Target, a KaiC domain-containing protein from Methanosarcinaceae: MERITSGIRGLDPLLGGGYPEGKGILITGPTGSGKTIIGIHFLYSNCSAGKKGLLILTRGLLEDLVLQSKDLGMDLEPFIDSGTLVVENVFENRIRETISSSRLGKGLEIREKDRISQIKTLSKDVEVVVQDSLGAFTSTQGCVGGDPFKKFDPIYRILAEHGCTSLFLIDDRAHQQLKGFADYLVFGKIELKLREDGISGKFSRYLSVTKMRATELSLENVQFELTSSGIRVK

Starting nanobody, numbered sequentially along its chain: QVQLVESGGALVQPGGSLRLSCAASGFTVSDYRMRWYRQAPGKEREWVAGMYAVSGFTSYEDSVKGRFTISRDDARNTVYLQMNSLKPEDTAVYYCNVYRGERYWGQGTQVTVSS

Co-folded model of the target and the binder:
Amino acid sequence: MERITSGIRGLDPLLGGGYPEGKGILITGPTGSGKTIIGIHFLYSNCSAGKKGLLILTRGLLEDLVLQSKDLGMDLEPFIDSGTLVVENVFENRIRETISSSRLGKGLEIREKDRISQIKTLSKDVEVVVQDSLGAFTSTQGCVGGDPFKKFDPIYRILAEHGCTSLFLIDDRAHQQLKGFADYLVFGKIELKLREDGISGKFSRYLSVTKMRATELSLENVQFELTSSGIRVK
Amino acid sequence: QVQLVESGGALVQPGGSLRLSCAASGFTVSDYRMRWYRQAPGKEREWVAGMYAVSGFTSYEDSVKGRFTISRDDARNTVYLQMNSLKPEDTAVYYCNVYRGERYWGQGTQVTVSS
Repeated sequence: MERITSGIRGLDPLLGGGYPEGKGILITGPTGSGKTIIGIHFLYSNCSAGKKGLLILTRGLLEDLVLQSKDLGMDLEPFIDSGTLVVENVFENRIRETISSSRLGKGLEIREKDRISQIKTLSKDVEVVVQDSLGAFTSTQGCVGGDPFKKFDPIYRILAEHGCTSLFLIDDRAHQQLKGFADYLVFGKIELKLREDGISGKFSRYLSVTKMRATELSLENVQFELTSSGIRVK
Repeated sequence: QVQLVESGGALVQPGGSLRLSCAASGFTVSDYRMRWYRQAPGKEREWVAGMYAVSGFTSYEDSVKGRFTISRDDARNTVYLQMNSLKPEDTAVYYCNVYRGERYWGQGTQVTVSS
């Protein structure tokens, strides 16, 4: 099975050489745990190697993510400008649709089908994908009778069909709301954790690869740091 | 049923040219990213060239860049690899490949570059 680098030197050995090609990986953890930075490492390293990427942005502003990438020395903007990295900005489109479409739930449902179709087209022309993030704010399932799994399952299947190696970032609250359906569907899972030292009050960061099919896992918690140049595995 | 059949492999002298063909069935080549790989004796299979489905953008491994060209004939559902300025190190079995839910391989075609 071919492996796609995480862009994080100390992480690839824990993954059996990198993420399994064409598979979806769930990245969980609390706010501030480093999920977005894992996504930046992945996109930067693979786009630098000439792979076309897709960023599905479902929370936050693209401008802020790009600034963060520059501050880490992994500037994504040249790849966006060249078309090597395509951005699907779901968060801003959803806000605009809500403001302008104050009347009909049918209009929102039609736009959601158009979005899935666009992701299908984009998935044919990219190799690496980051969805940032599967969050409570992207819950179009706030409509009556909604099922959070209905949004994730079609996107996951489309990306897998076209051999996209995909990271799905999710905070712990939204992860609980999926009630394990995402965990069951994905090929692998990385859990990020913050641990407070009861004496010093300082936080340490840990990661654990808790699932990865076709991969031998140690199931250990591994300490890492968020540095000015990104993630460093200890 | 996905099938990939490579052809066009031969014995050629250094500096020569070959065109490999990959006839596909069970899917449409213009809907999926198509790739060429090669495997030299005693080595692992390595990526050589790729073509994206919609844009048609191509990419190549550094050692073949400028010498090899991937192309596609949608009407014949066939992918090609034009190999020019062949070198002894290009000797390998050449495979085409598609990822359609999972990875599919052809049986390969032997290219031998020897004086």

Nothing here is measured: every structure and every effect on binding is a computed prediction.

Q: Should I expect the binder mutations Y to R at position 52, S to H at 55 and R to Y at 103 to boost binding?

A: No, expect a steep decline. In the parent sequence, the best design so far, Y52 rests against target K52 and D125 to E127, S55 hydrogen-bonds to target D125, and R103 forms salt bridges with target E2 and E21. The mutant cannot be placed reliably, and no single mutation can be blamed.

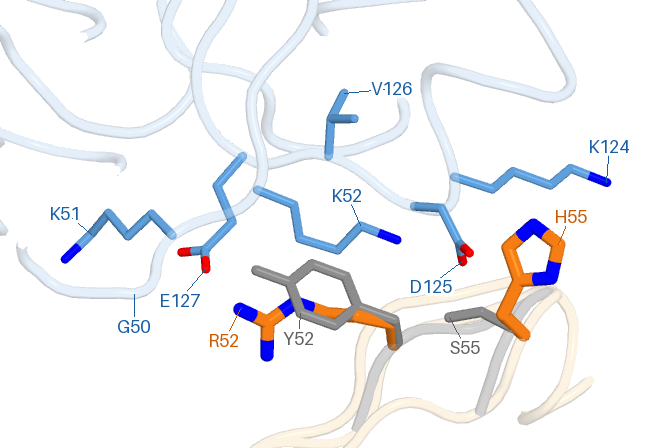
Y to R at 52 and S to H at 55, overlaid on the parent's pose near target K52 and D125, with old side chains gray, new ones orange and target residues blue. Throughout, dashed lines are the polar contacts of just the one model drawn; the text follows the consensus of the predictions, so the two can differ.

Q: Is the mutant with R to Y at position 35, V to Y at 54 and G to R at 101 a weaker or stronger partner for the target?

A: Much weaker, by prediction. The parent's R35 pairs with target E21 and E127, V54 lies against target K124 and D125, and G101 bonds backbone to backbone with target E161. No dependable complex emerges; lost charge pairing is one possible cause.

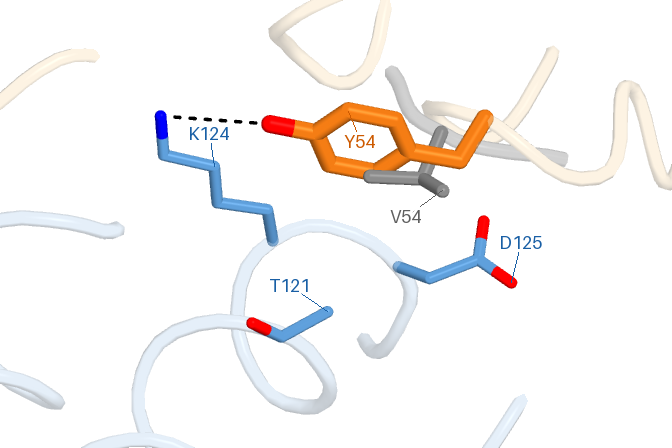
V to Y at 54, near target T121, K124 and D125.

Q: Does D to Q at position 31 weaken or strengthen association with the target?

A: It is predicted to weaken it. The salt bridge to target K124 becomes a hydrogen bond, suggesting that this lysine prefers a negative charge to a neutral amide.

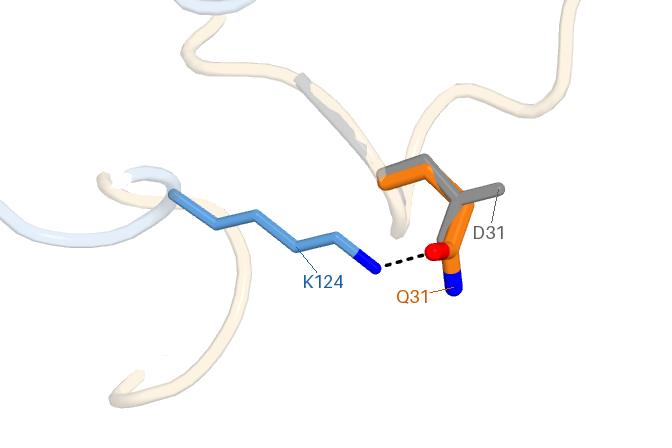
D to Q at 31, beside target K124.

Q: Does the mutant with R to L at position 35, Y to H at 52 and S to Y at 55 lose affinity?

A: Yes, predicted affinity falls sharply, and no credible binding position remains. Leucine cannot reproduce the salt bridges to target E21 and E127, while the other mutations may disturb hydrogen bonding around target D125. Their effects cannot be separated here.

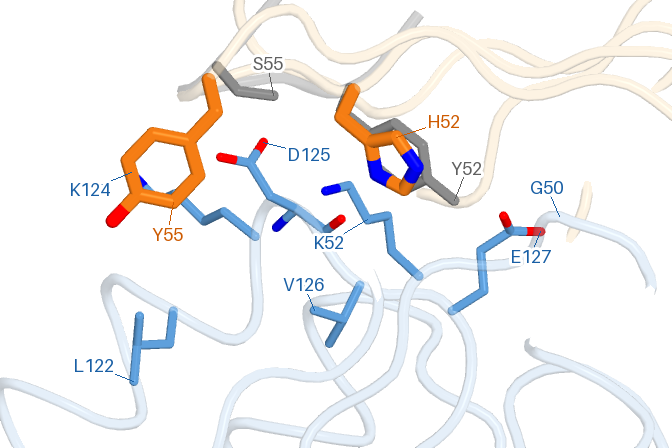
Y to H at 52 and S to Y at 55, near target K52, D125 and E127.

Q: Should I expect G to D at position 101 to boost binding?

A: No, expect a decline. The backbone hydrogen bond to target E161 disappears, and aspartate only grazes target K23, A160 and E161. Repulsion between the acidic side chains is a plausible reason.

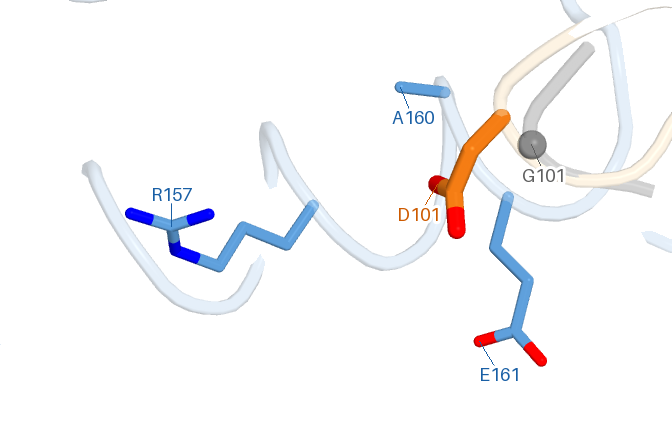
G to D at 101, near target R157, A160 and E161.

Q: Does R to Q at position 100 make a weaker or stronger partner?

A: Weaker, the prediction suggests. Both residues merely brush target E161, and binder R35 even gains a salt bridge to target E2, so the contacts do not explain the decline.

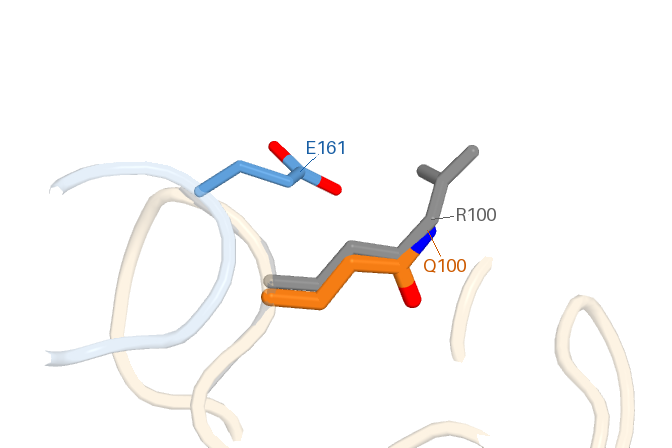
R to Q at 100, beside target E161.

Q: Does R to I at position 100 weaken or strengthen the association?

A: Neither, as modelled. Isoleucine, like arginine, hardly meets target E161, so a positive charge seems dispensable here. The parent sequence keeps R100.

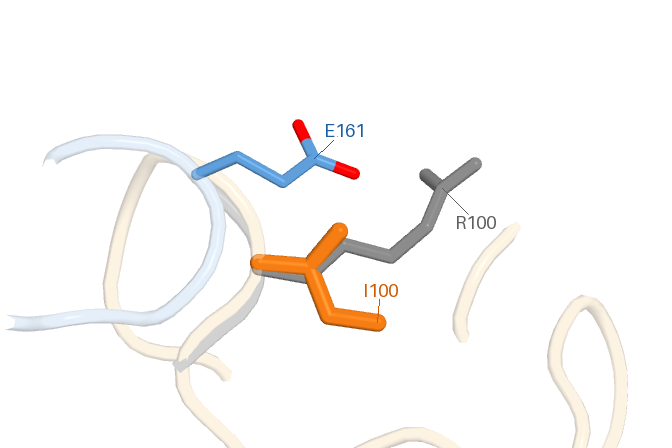
R to I at 100, beside target E161.

Q: Does the mutant with V to N at position 54 lose affinity?

A: Yes, a large loss is predicted. Valine nestles against target K124 and D125, its backbone bonding to the latter, whereas the mutant finds no convincing fit. This spot probably favors nonpolar packing over a polar amide.

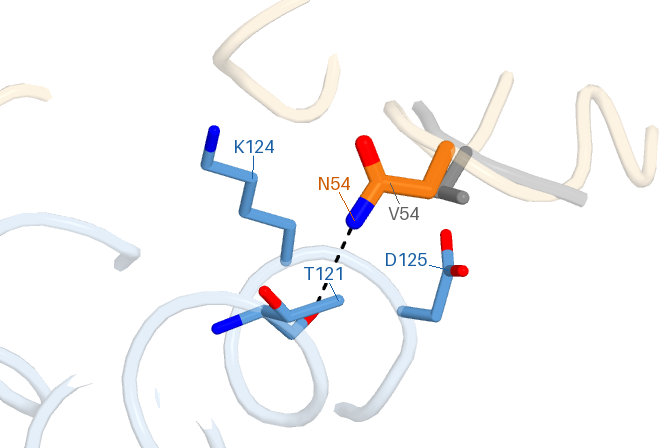
V to N at 54, near target T121, K124 and D125.

Q: Should I expect V to I at position 54, G to Y at 101 and E to Y at 102 to boost binding?

A: Yes, a boost is expected, and all three enter the parent sequence. Binder I54 preserves valine's contacts. Y101 keeps the backbone bond to target E161 and adds packing against the target helix at A160 and E161, while binder Y102 makes no lasting contact. The added packing may help, but no mutant isolates it.

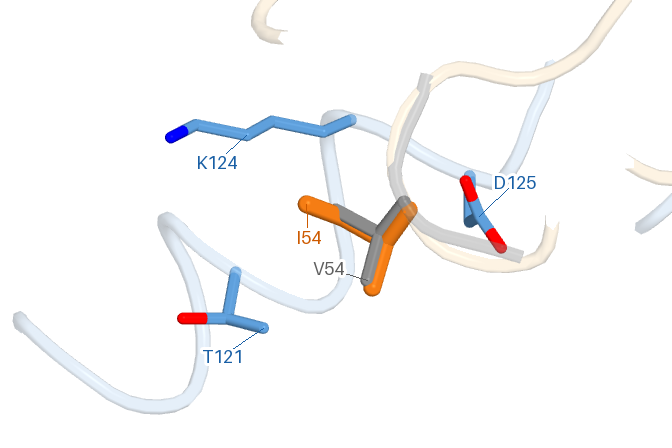
V to I at 54, near target T121, K124 and D125.

Q: Does S to Y at position 55 make a weaker or stronger partner?

A: Far weaker, as computed. Serine hydrogen-bonds to target D125 through both backbone and side chain; tyrosine holds no stable contact. Binder I54 gains packing against target T121, but binder Y52 and Y37 lose some contacts. The ring is probably too large to take serine's place.

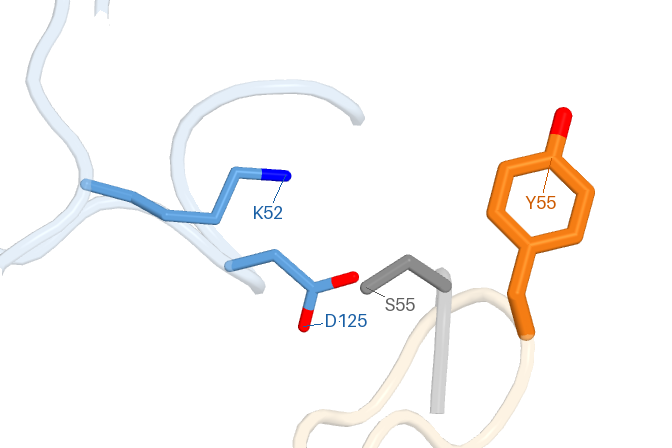
S to Y at 55, near target K52 and D125.

Q: Does R to K at position 33 weaken or strengthen the association?

A: It is predicted to strengthen it, and K33 joins the parent sequence. Arginine hydrogen-bonds to the target backbone at V126, H162 and G163 and leans on E127. Lysine bonds to the target backbone at S123, V126 and H162 and leans on K124, while binder A53 gains a backbone bond with that same K124. Lysine's compact charged tip may fit better among these carbonyls.

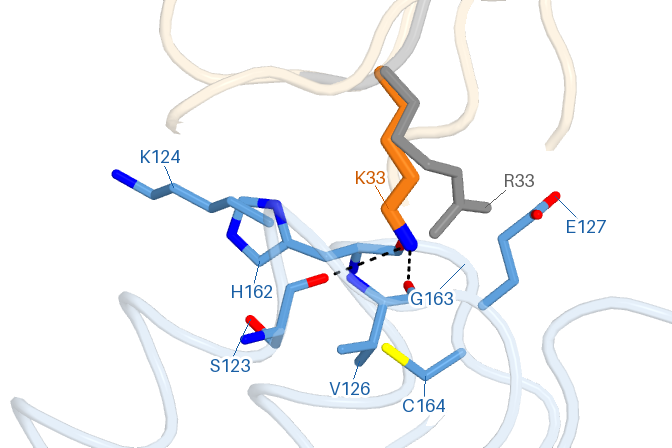
R to K at 33, near target S123, K124, V126 and H162.

Q: Does the mutant with D to F at position 31, R to Y at 35 and Y to K at 99 lose affinity?

A: Yes, predicted affinity drops heavily, leaving no trustworthy complex. The mutations remove the charges that pair with target K124 and with E2, E21 and E127, plus the ring covering target G22 and G163. Any of these losses could contribute.

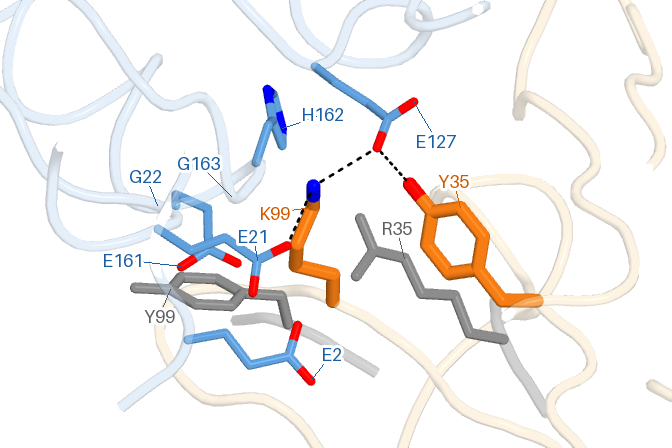
Y to K at 99 and R to Y at 35, near target E21, G22, E127 and G163.

Q: Should I expect K to G at position 33, Y to D at 101 and R to K at 103 to boost binding?

A: No, expect a severe decline. Glycine cannot reach the target backbone as K33 does, aspartate replaces the ring against target A160 and E161, and lysine may alter the salt bridge to target E21. The mutant's placement is uncertain, so these remain possible causes only.

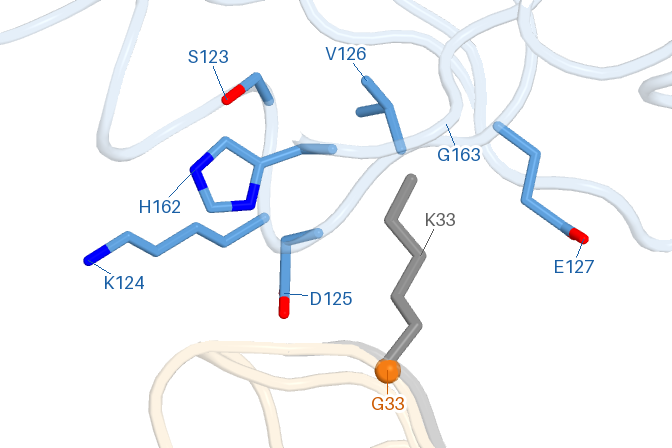
K to G at 33, overlaid on the parent's pose near target S123, V126 and H162.

Q: Does Y to N at position 52 make a weaker or stronger partner?

A: Weaker, by prediction. Tyrosine spans target K52, D125 and E127, hydrogen-bonding to the lysine's backbone and to the glutamate. Asparagine engages only target D125, through packing and a bond to its backbone. Although binder K33 also gains contact there, the shorter reach apparently costs more.

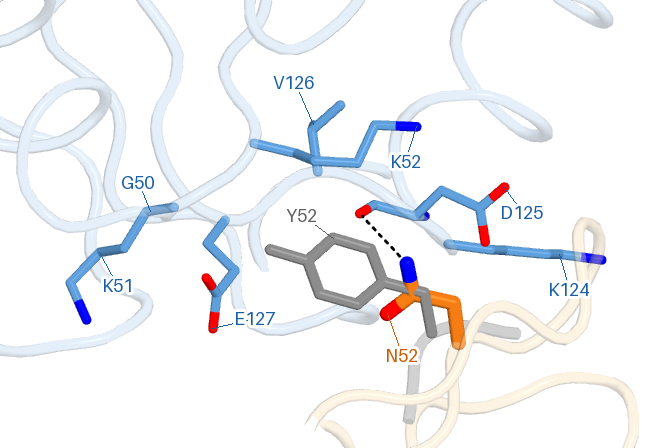
Y to N at 52, near target K52, D125 and E127.

Q: Does Y to Q at position 99 weaken or strengthen the association?

A: It weakens the modelled association. Tyrosine covers target G22 and G163 and hydrogen-bonds to target K23 and the E21 backbone; glutamine retains only the G163 contact. Among other shifts, target E161 gains a salt bridge to binder R100 but loses its backbone bond with binder Y101. A flat ring probably suits the backbone these glycines leave exposed.

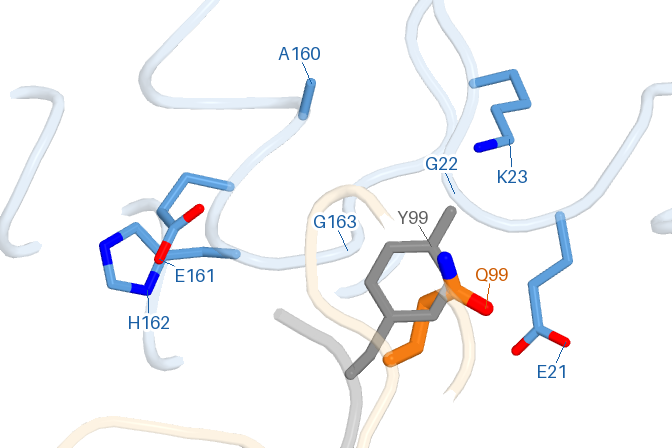
Y to Q at 99, near target E21, G22, K23 and G163.

The best design carries R to K at position 33, V to I at 54, G to Y at 101 and E to Y at 102. It is predicted to bind far better than the start, with moderate confidence in its interface.

Final sequence: QVQLVESGGALVQPGGSLRLSCAASGFTVSDYKMRWYRQAPGKEREWVAGMYAISGFTSYEDSVKGRFTISRDDARNTVYLQMNSLKPEDTAVYYCNVYRYYRYWGQGTQVTVSS

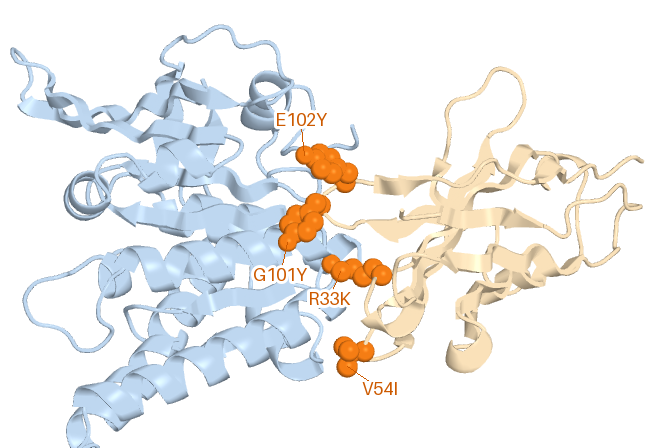
The final complex, with the target pale blue, the binder pale orange and the mutated side chains as orange spheres.

For this target, the predictions favor matched charges: aspartate at binder position 31 for target K124 and, judging only from combined mutations, arginines at 35 and 103 for the glutamates around target E21. Along target S123 to E127, they favor lysine at 33, tyrosine at 52, a branched nonpolar residue at 54 and a small hydrogen-bonding serine at 55. Tyrosine at 99 suits the target's glycines, and tyrosine at 101 may suit the helix at E161, though its benefit appears only alongside the mutations at 54 and 102.

The predictions argue against neutralizing position 31, trading the rings at 52 or 99 for amides, or placing asparagine at 54, a bulky ring at 55, glutamine at 100 or aspartate at 101.